# Side-chain changes in a nanobody against a Clostridium DUF2922 domain-containing protein

Target sequence: MKYSLILTFLTSNGERSTLTIADVRSDISPEEVAEVVAVILSENIFTTKNGDLTSFKSARFDERRSTTLEVPV

Starting nanobody (VHH): EVQLVESGGGLVQPGGSLTLSCAASGFTGRIFVMAWYRQAPGKKRELVAGVQTNGTTNYMDSVKGRFTISRDNAKNSVYLQMNSLRAEDTAVYYCAALYLGRPARMYWGQGTLVTVSS

Predicted starting complex, target first:
């Protein structure tokens, strides 16, 4: 029950850059994601080897579930 | 209430060193990025360095090799070790935090002045 938000941006030299936000709320909405994206772009908070992030391309939401197995031995 | 409190600013000679500290309090969730920005008189505020929860760092080009950012996730604190200071590093330094609450928001400290002068 761990959720990650995976954001893909374009950089100033035209390359794609992927940003992972671990341990996000399971109920995060598209509107909340848009707010995060807007802040990331407006504050220029990341610098990559391919330049600054200039535009947003896509988001995906990954879920990881781990279950301990009780092995009868 | 959310607070970011900076400390460690002051007057230093060229070539000197300072450590800036910022303590964050009042956050009920995880701070995704903690960062330092600076603003010199007559200039736009600029990113100096940032560090993500996972330890990934980024720096503006002019400070690479001279400044080191670090964070203590348990204390919600971020530090900027500034070495080999130059006159152009003179600015008010602001702690910032990208918090993924509702709404997601950048929070700012009040700033701490760093003056590099002979």
């Amino acid at each position: 029950m761990k959720y990650s938000l995976i954001l893909t941006f374009l950089t100033s030299n035209g390359e794609r850059s992927t940003l992972t936000i671990a341990d996000v709320r399971s109920d995060i909405s598209p509107e909340e994601v848009a707010e995060v994206v807007a802040v990331i772009l407006s504050e220029n908070i990341f610098t990559t080897k391919n330049g600054d992030l200039t535009s947003f391309k896509s988001a995906r939401f990954d879920e990881r579930r781990s279950t301990t197995l009780e092995v009868p031995v | 209430e959310v607070q970011l409190v900076e400390s460690g600013g002051g007057l230093v000679q060229p070539g000197g060193s300072l450590t800036l500290s910022c303590a964050a309090s009042g956050f009920t969730g995880r701070i995704f990025v903690m960062a330092w920005y600076r603003q010199a008189p007559g200039k736009k505020r600029e990113l100096v360095a940032g560090v993500q929860t996972n330890g990934t760092t980024n720096y503006m080009d002019s400070v690479k090799g001279r400044f080191t950012i670090s964070r203590d996730n348990a204390k919600n604190s971020v530090y900027l070790q500034m070495n080999s200071l130059r006159a152009e590093d003179t600015a008010v330094y602001y702690c910032a935090a990208l918090y993924l609450g509702r709404p997601a928001r950048m929070y700012w400290g009040q700033g701490t002045l760093v003056t590099v002068s002979s």

The site on the target comprised a strand (L19 to A22), a charged loop (D23, R25, D27), a helix face with hydrophobic V36, V39 and I40 amid glutamates, and a loop bearing I45 and F46. All structures and binding effects were computed, and none was measured experimentally. Numbering is sequential along each chain and follows no antibody scheme. Each mutant was made from and compared with the baseline, the best design up to that point.

## 1. A104I

With A104I in CDR3, the predicted result was an improvement in binding. Alanine had touched only target V36, whereas isoleucine also reached E32 and E35. This wider coverage of the helix probably outweighed the contacts lost by binder L100 and R102. The mutant became the baseline.

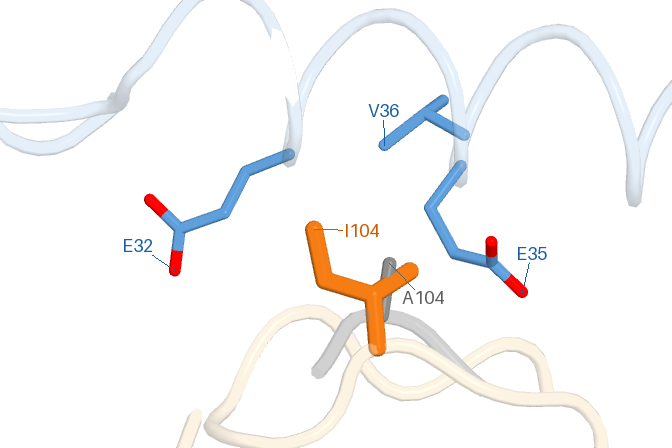
A104I, with the old side chain in gray, the new one in orange and target E32, E35 and V36 in blue. These views use one predicted model apiece and draw its polar contacts as dashes; the text goes by what most predictions agree on, which may be fewer bonds.

## 2. V33F

Predicted affinity following V33F in CDR1 turned out lower. Valine had rested against target I45 and F46, but phenylalanine kept only I45, suggesting that the ring was too bulky to sit well against this loop. Valine was retained.

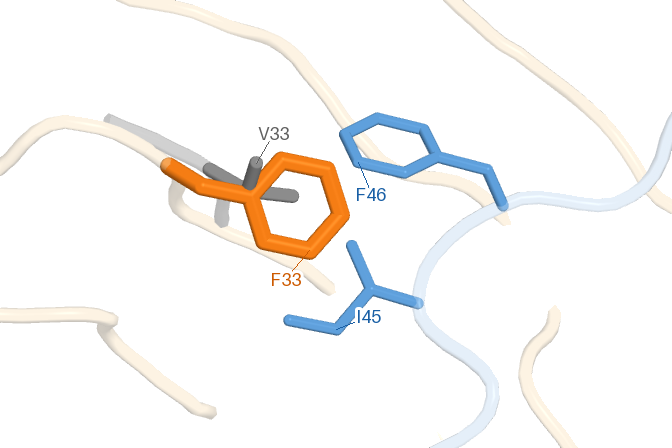
V33F beside target I45 and F46.

## 3. Y59K

Y59K in CDR2 made the nanobody bind about as well as before in the model. Both side chains only grazed target T47, so their chemistry probably mattered little. The baseline stood.

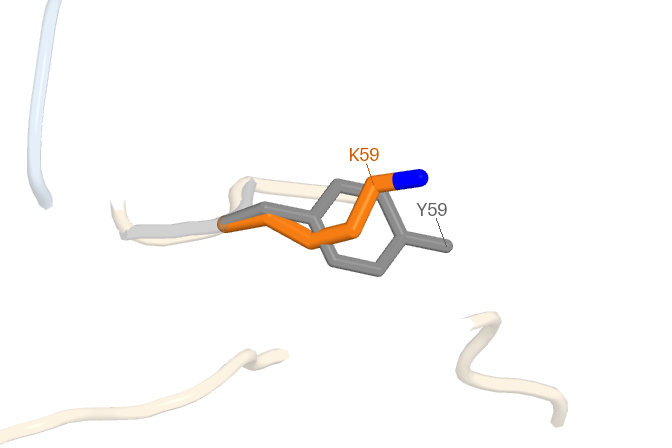
Y59K, with no target residue near enough to be drawn.

## 4. Q52N

The expected result of Q52N in CDR2 was a loss of binding. Glutamine had lain against target F46, which asparagine, one methylene shorter, scarcely reached. The position appeared to need that length, and glutamine stayed.

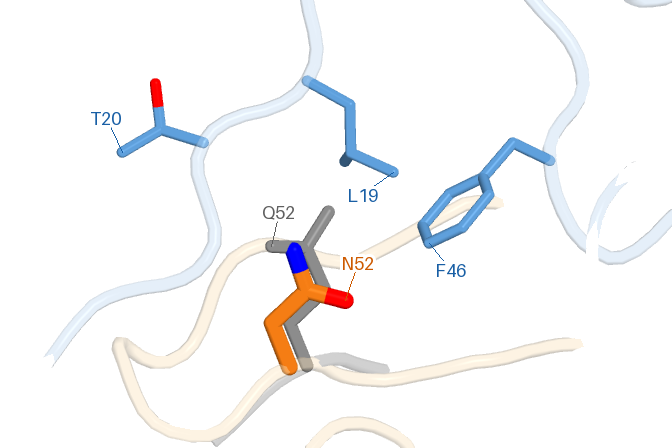
Q52N with target L19, T20 and F46.

## 5. R30W

Computed affinity after R30W in CDR1 was essentially unchanged. Arginine's hydrogen bond to the backbone of target A22 disappeared, and tryptophan found no lasting partner. Binder L100 gained contact with target I21, perhaps in compensation. The change was not kept.

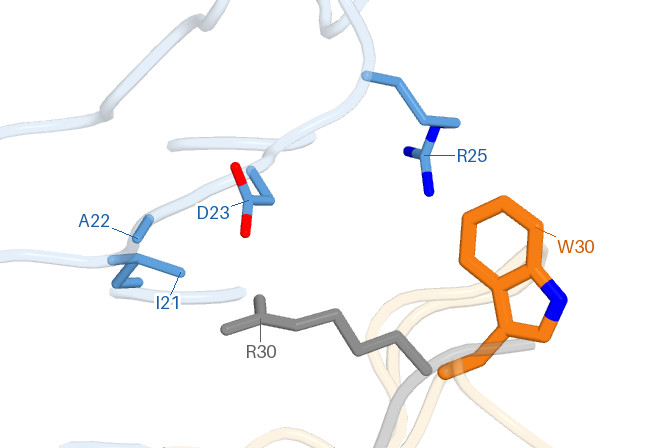
R30W with target I21, A22, D23 and R25.

## 6. R102K

R102K in CDR3 left predicted binding much the same. Arginine had formed salt bridges with target D27 and E32, while lysine lost them and leaned on the like-charged target R25. Those particular bridges therefore seemed dispensable. The baseline kept arginine.

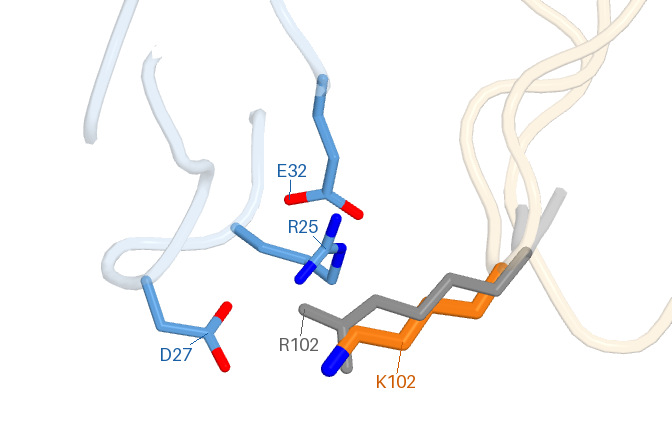
R102K near target R25, D27 and E32.

## 7. F32D

When the binder took on F32D in CDR1, the modelled result was no appreciable change in binding. Phenylalanine had covered target L19, I21 and F46, whereas aspartate merely brushed D23 and V24. Neighbouring contacts rearranged, and binder Q52 left target F46 to hydrogen-bond with the backbone of T20 and A22, possibly offsetting the lost hydrophobic contact. Phenylalanine was retained.

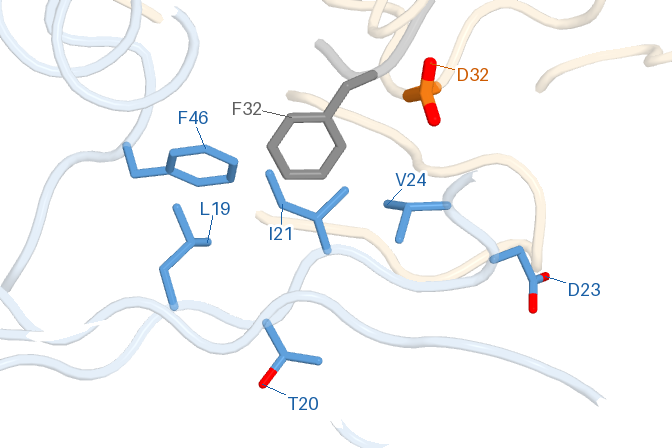
F32D with target L19, T20, I21, D23, V24 and F46.

## 8. L98F

Predicted affinity following L98F in CDR3 turned out higher. Leucine had contacted target V39 and I45, and phenylalanine added V36 and I40. The larger ring probably filled the hydrophobic surface between helix and loop more completely. This mutant, which also carried A104I, became the baseline.

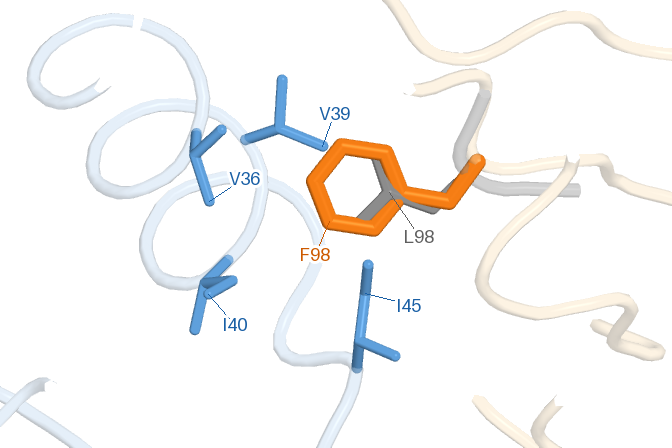
L98F against target V36, V39, I40 and I45.

## 9. R102Y

R102Y made the nanobody bind worse in the model. Arginine had lain along target R25 and paired with D27 and E32, but tyrosine held no stable contact. Since lysine had been tolerated, a flexible, positively charged side chain seemed to suit this largely acidic patch better than a neutral ring. The change was dropped.

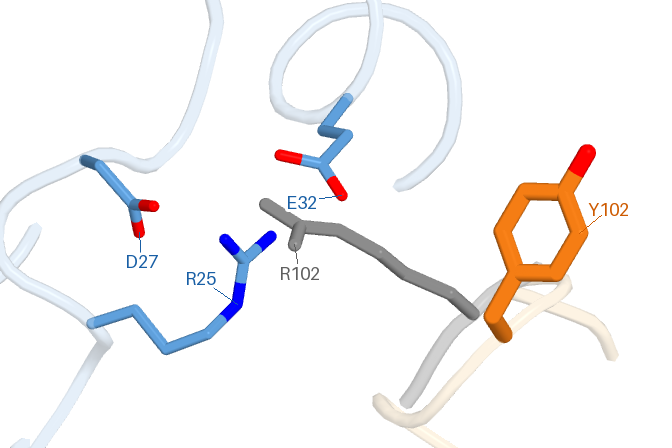
R102Y near target R25, D27 and E32.

## 10. R30M

With R30M, the computed result was an improvement in binding. Methionine gave up arginine's hydrogen bonds to the backbone of target A22 and D23 and only skimmed that stretch, while binder L100 regained target I21. Tryptophan had restored the same contact without benefit, so the contacts did not explain the gain. R30M joined the baseline.

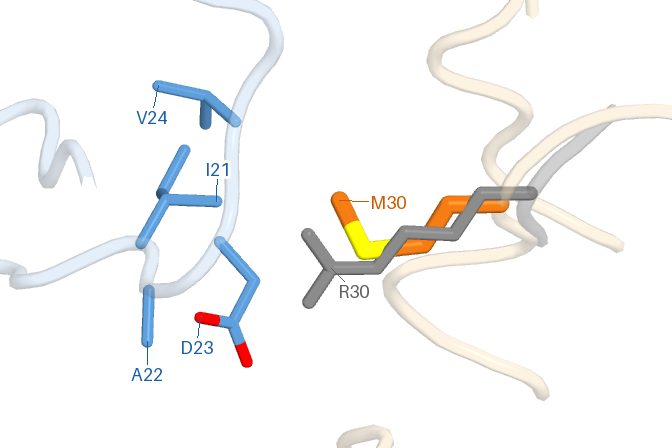
R30M with target I21, A22, D23 and V24.

## 11. I104P

Modelled affinity after I104P was lower. Proline met target E32, E35 and V36 just as isoleucine had, but binder L100 lost target I21. Proline's constrained backbone may have shifted CDR3 unfavorably, despite a new hydrogen bond from binder R102 to the backbone of target D27. Isoleucine stayed.

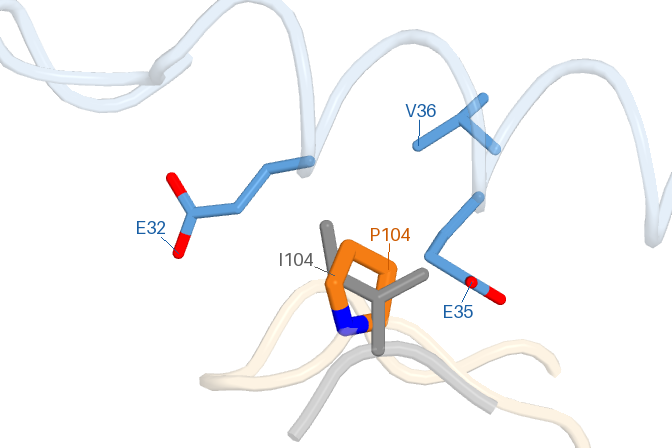
I104P beside target E32, E35 and V36.

## 12. F98Y

F98Y was predicted to make the nanobody bind far worse. Tyrosine preserved the contacts with target V36, V39, I40 and I45 and added a hydrogen bond to the V36 backbone. That bond probably failed to repay the cost of stripping water from a hydroxyl and fitting it into a snug nonpolar site. The baseline stood.

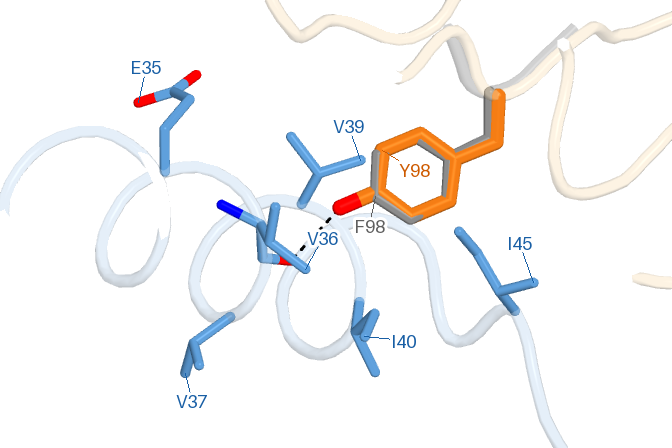
F98Y among target V36, V39, I40 and I45.

## 13. F98P

The expected result of F98P was a large loss of binding. Proline retained target I45 but lost V36, V39 and I40. It probably left the hydrophobic helix face poorly covered and may also have distorted the base of CDR3. Phenylalanine was kept.

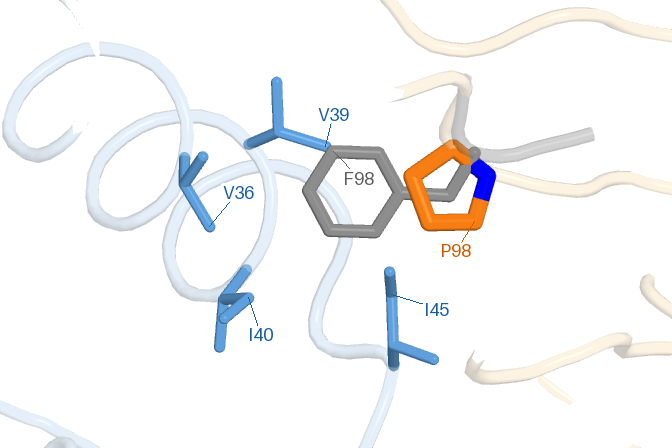
F98P with target V36, V39, I40 and I45.

## 14. Q52E

Predicted affinity following Q52E was about the same. Glutamate, close to glutamine in size, still lay against target F46, and binder N58 gained hydrogen bonding to target T47. Shape seemed to matter more than charge here. The change was not carried forward.

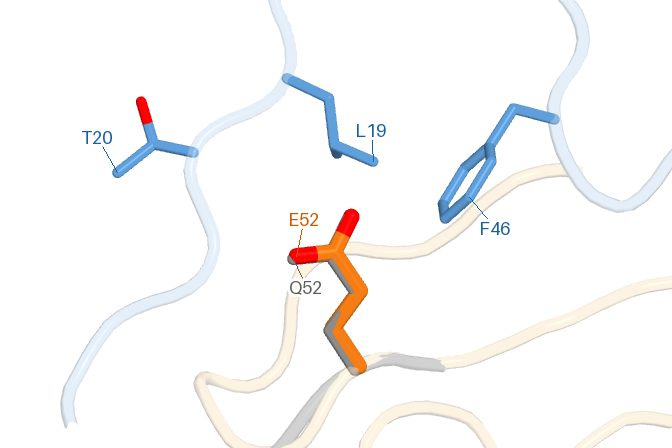
Q52E with target L19, T20 and F46.

## 15. F32M

F32M made the nanobody bind much worse in the model. Methionine kept target I21 and F46 but lost L19, while binder L100 and M106 parted from target I21 and V39, respectively. Losing the ring could not be the whole reason, since aspartate had been tolerated on an earlier baseline. Methionine may have fared differently because no compensating hydrogen bonds appeared. The change was dropped.

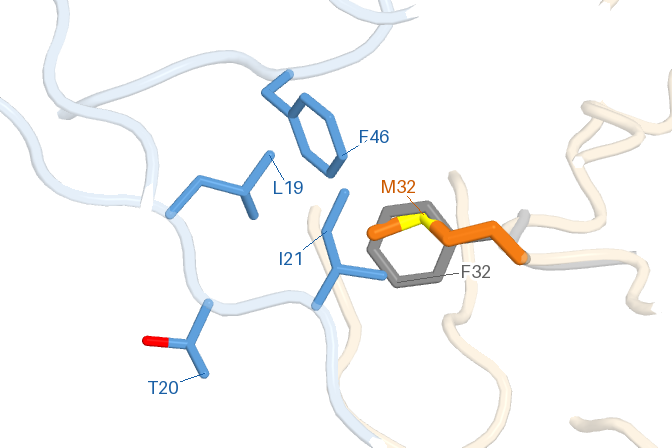
F32M with target L19, T20, I21 and F46.

## 16. Q52W

When the binder took on Q52W, the computed result was a large loss of binding. Tryptophan contacted target F46 as glutamine had, so the contacts offered no explanation, although crowding by the bulky indole was plausible. Glutamine remained.

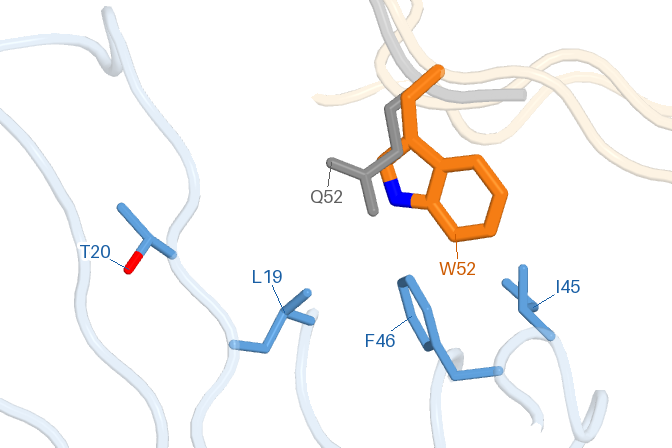
Q52W with target L19, T20, I45 and F46.

## 17. R102K

Predicted affinity following R102K, now made on the updated baseline, was again essentially unchanged. Lysine kept arginine's contact with target R25 and its salt bridge to D27, but lost the bridge to E32. Either basic residue seemed adequate, and arginine was retained.

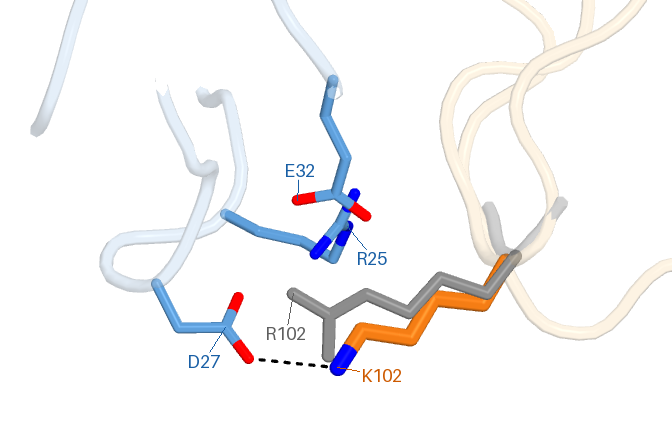
R102K beside target R25, D27 and E32.

## The best design and what the predictions favored

The best design combined R30M, L98F and A104I and was predicted to bind far better than the starting nanobody, with a confidently modelled interface.

Final sequence: EVQLVESGGGLVQPGGSLTLSCAASGFTGMIFVMAWYRQAPGKKRELVAGVQTNGTTNYMDSVKGRFTISRDNAKNSVYLQMNSLRAEDTAVYYCAAFYLGRPIRMYWGQGTLVTVSS

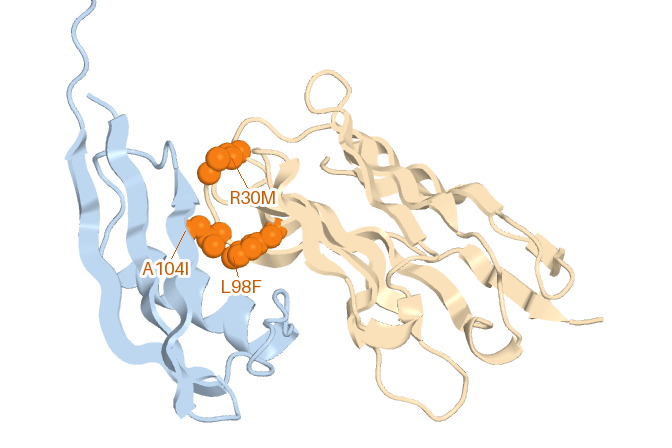
The final complex, with the target in pale blue, the binder in pale orange and side chains that differ from the start as orange spheres.

Against the target helix, the predictions favored well-fitted hydrophobic side chains in CDR3: phenylalanine at binder position 98 and isoleucine at 104. Around target F46, they favored a small valine at binder position 33, a side chain of glutamine's size at 52, and phenylalanine over methionine at 32, although aspartate was tolerated there alongside rearranged contacts. Binder position 102 did best with arginine or lysine, and position 30 with methionine, for unclear reasons. Binder Y37, R45, L47, N58, M106 and W108 supported the modelled interface around target E43 and I45 but were not varied.

The predictions disfavored a hydroxyl on the ring at binder position 98, proline at 98 or 104, a shorter side chain at 52, and the aromatic replacements tried at 33, 52 and 102. Overall, they rewarded close nonpolar fit more consistently than added hydrogen bonds.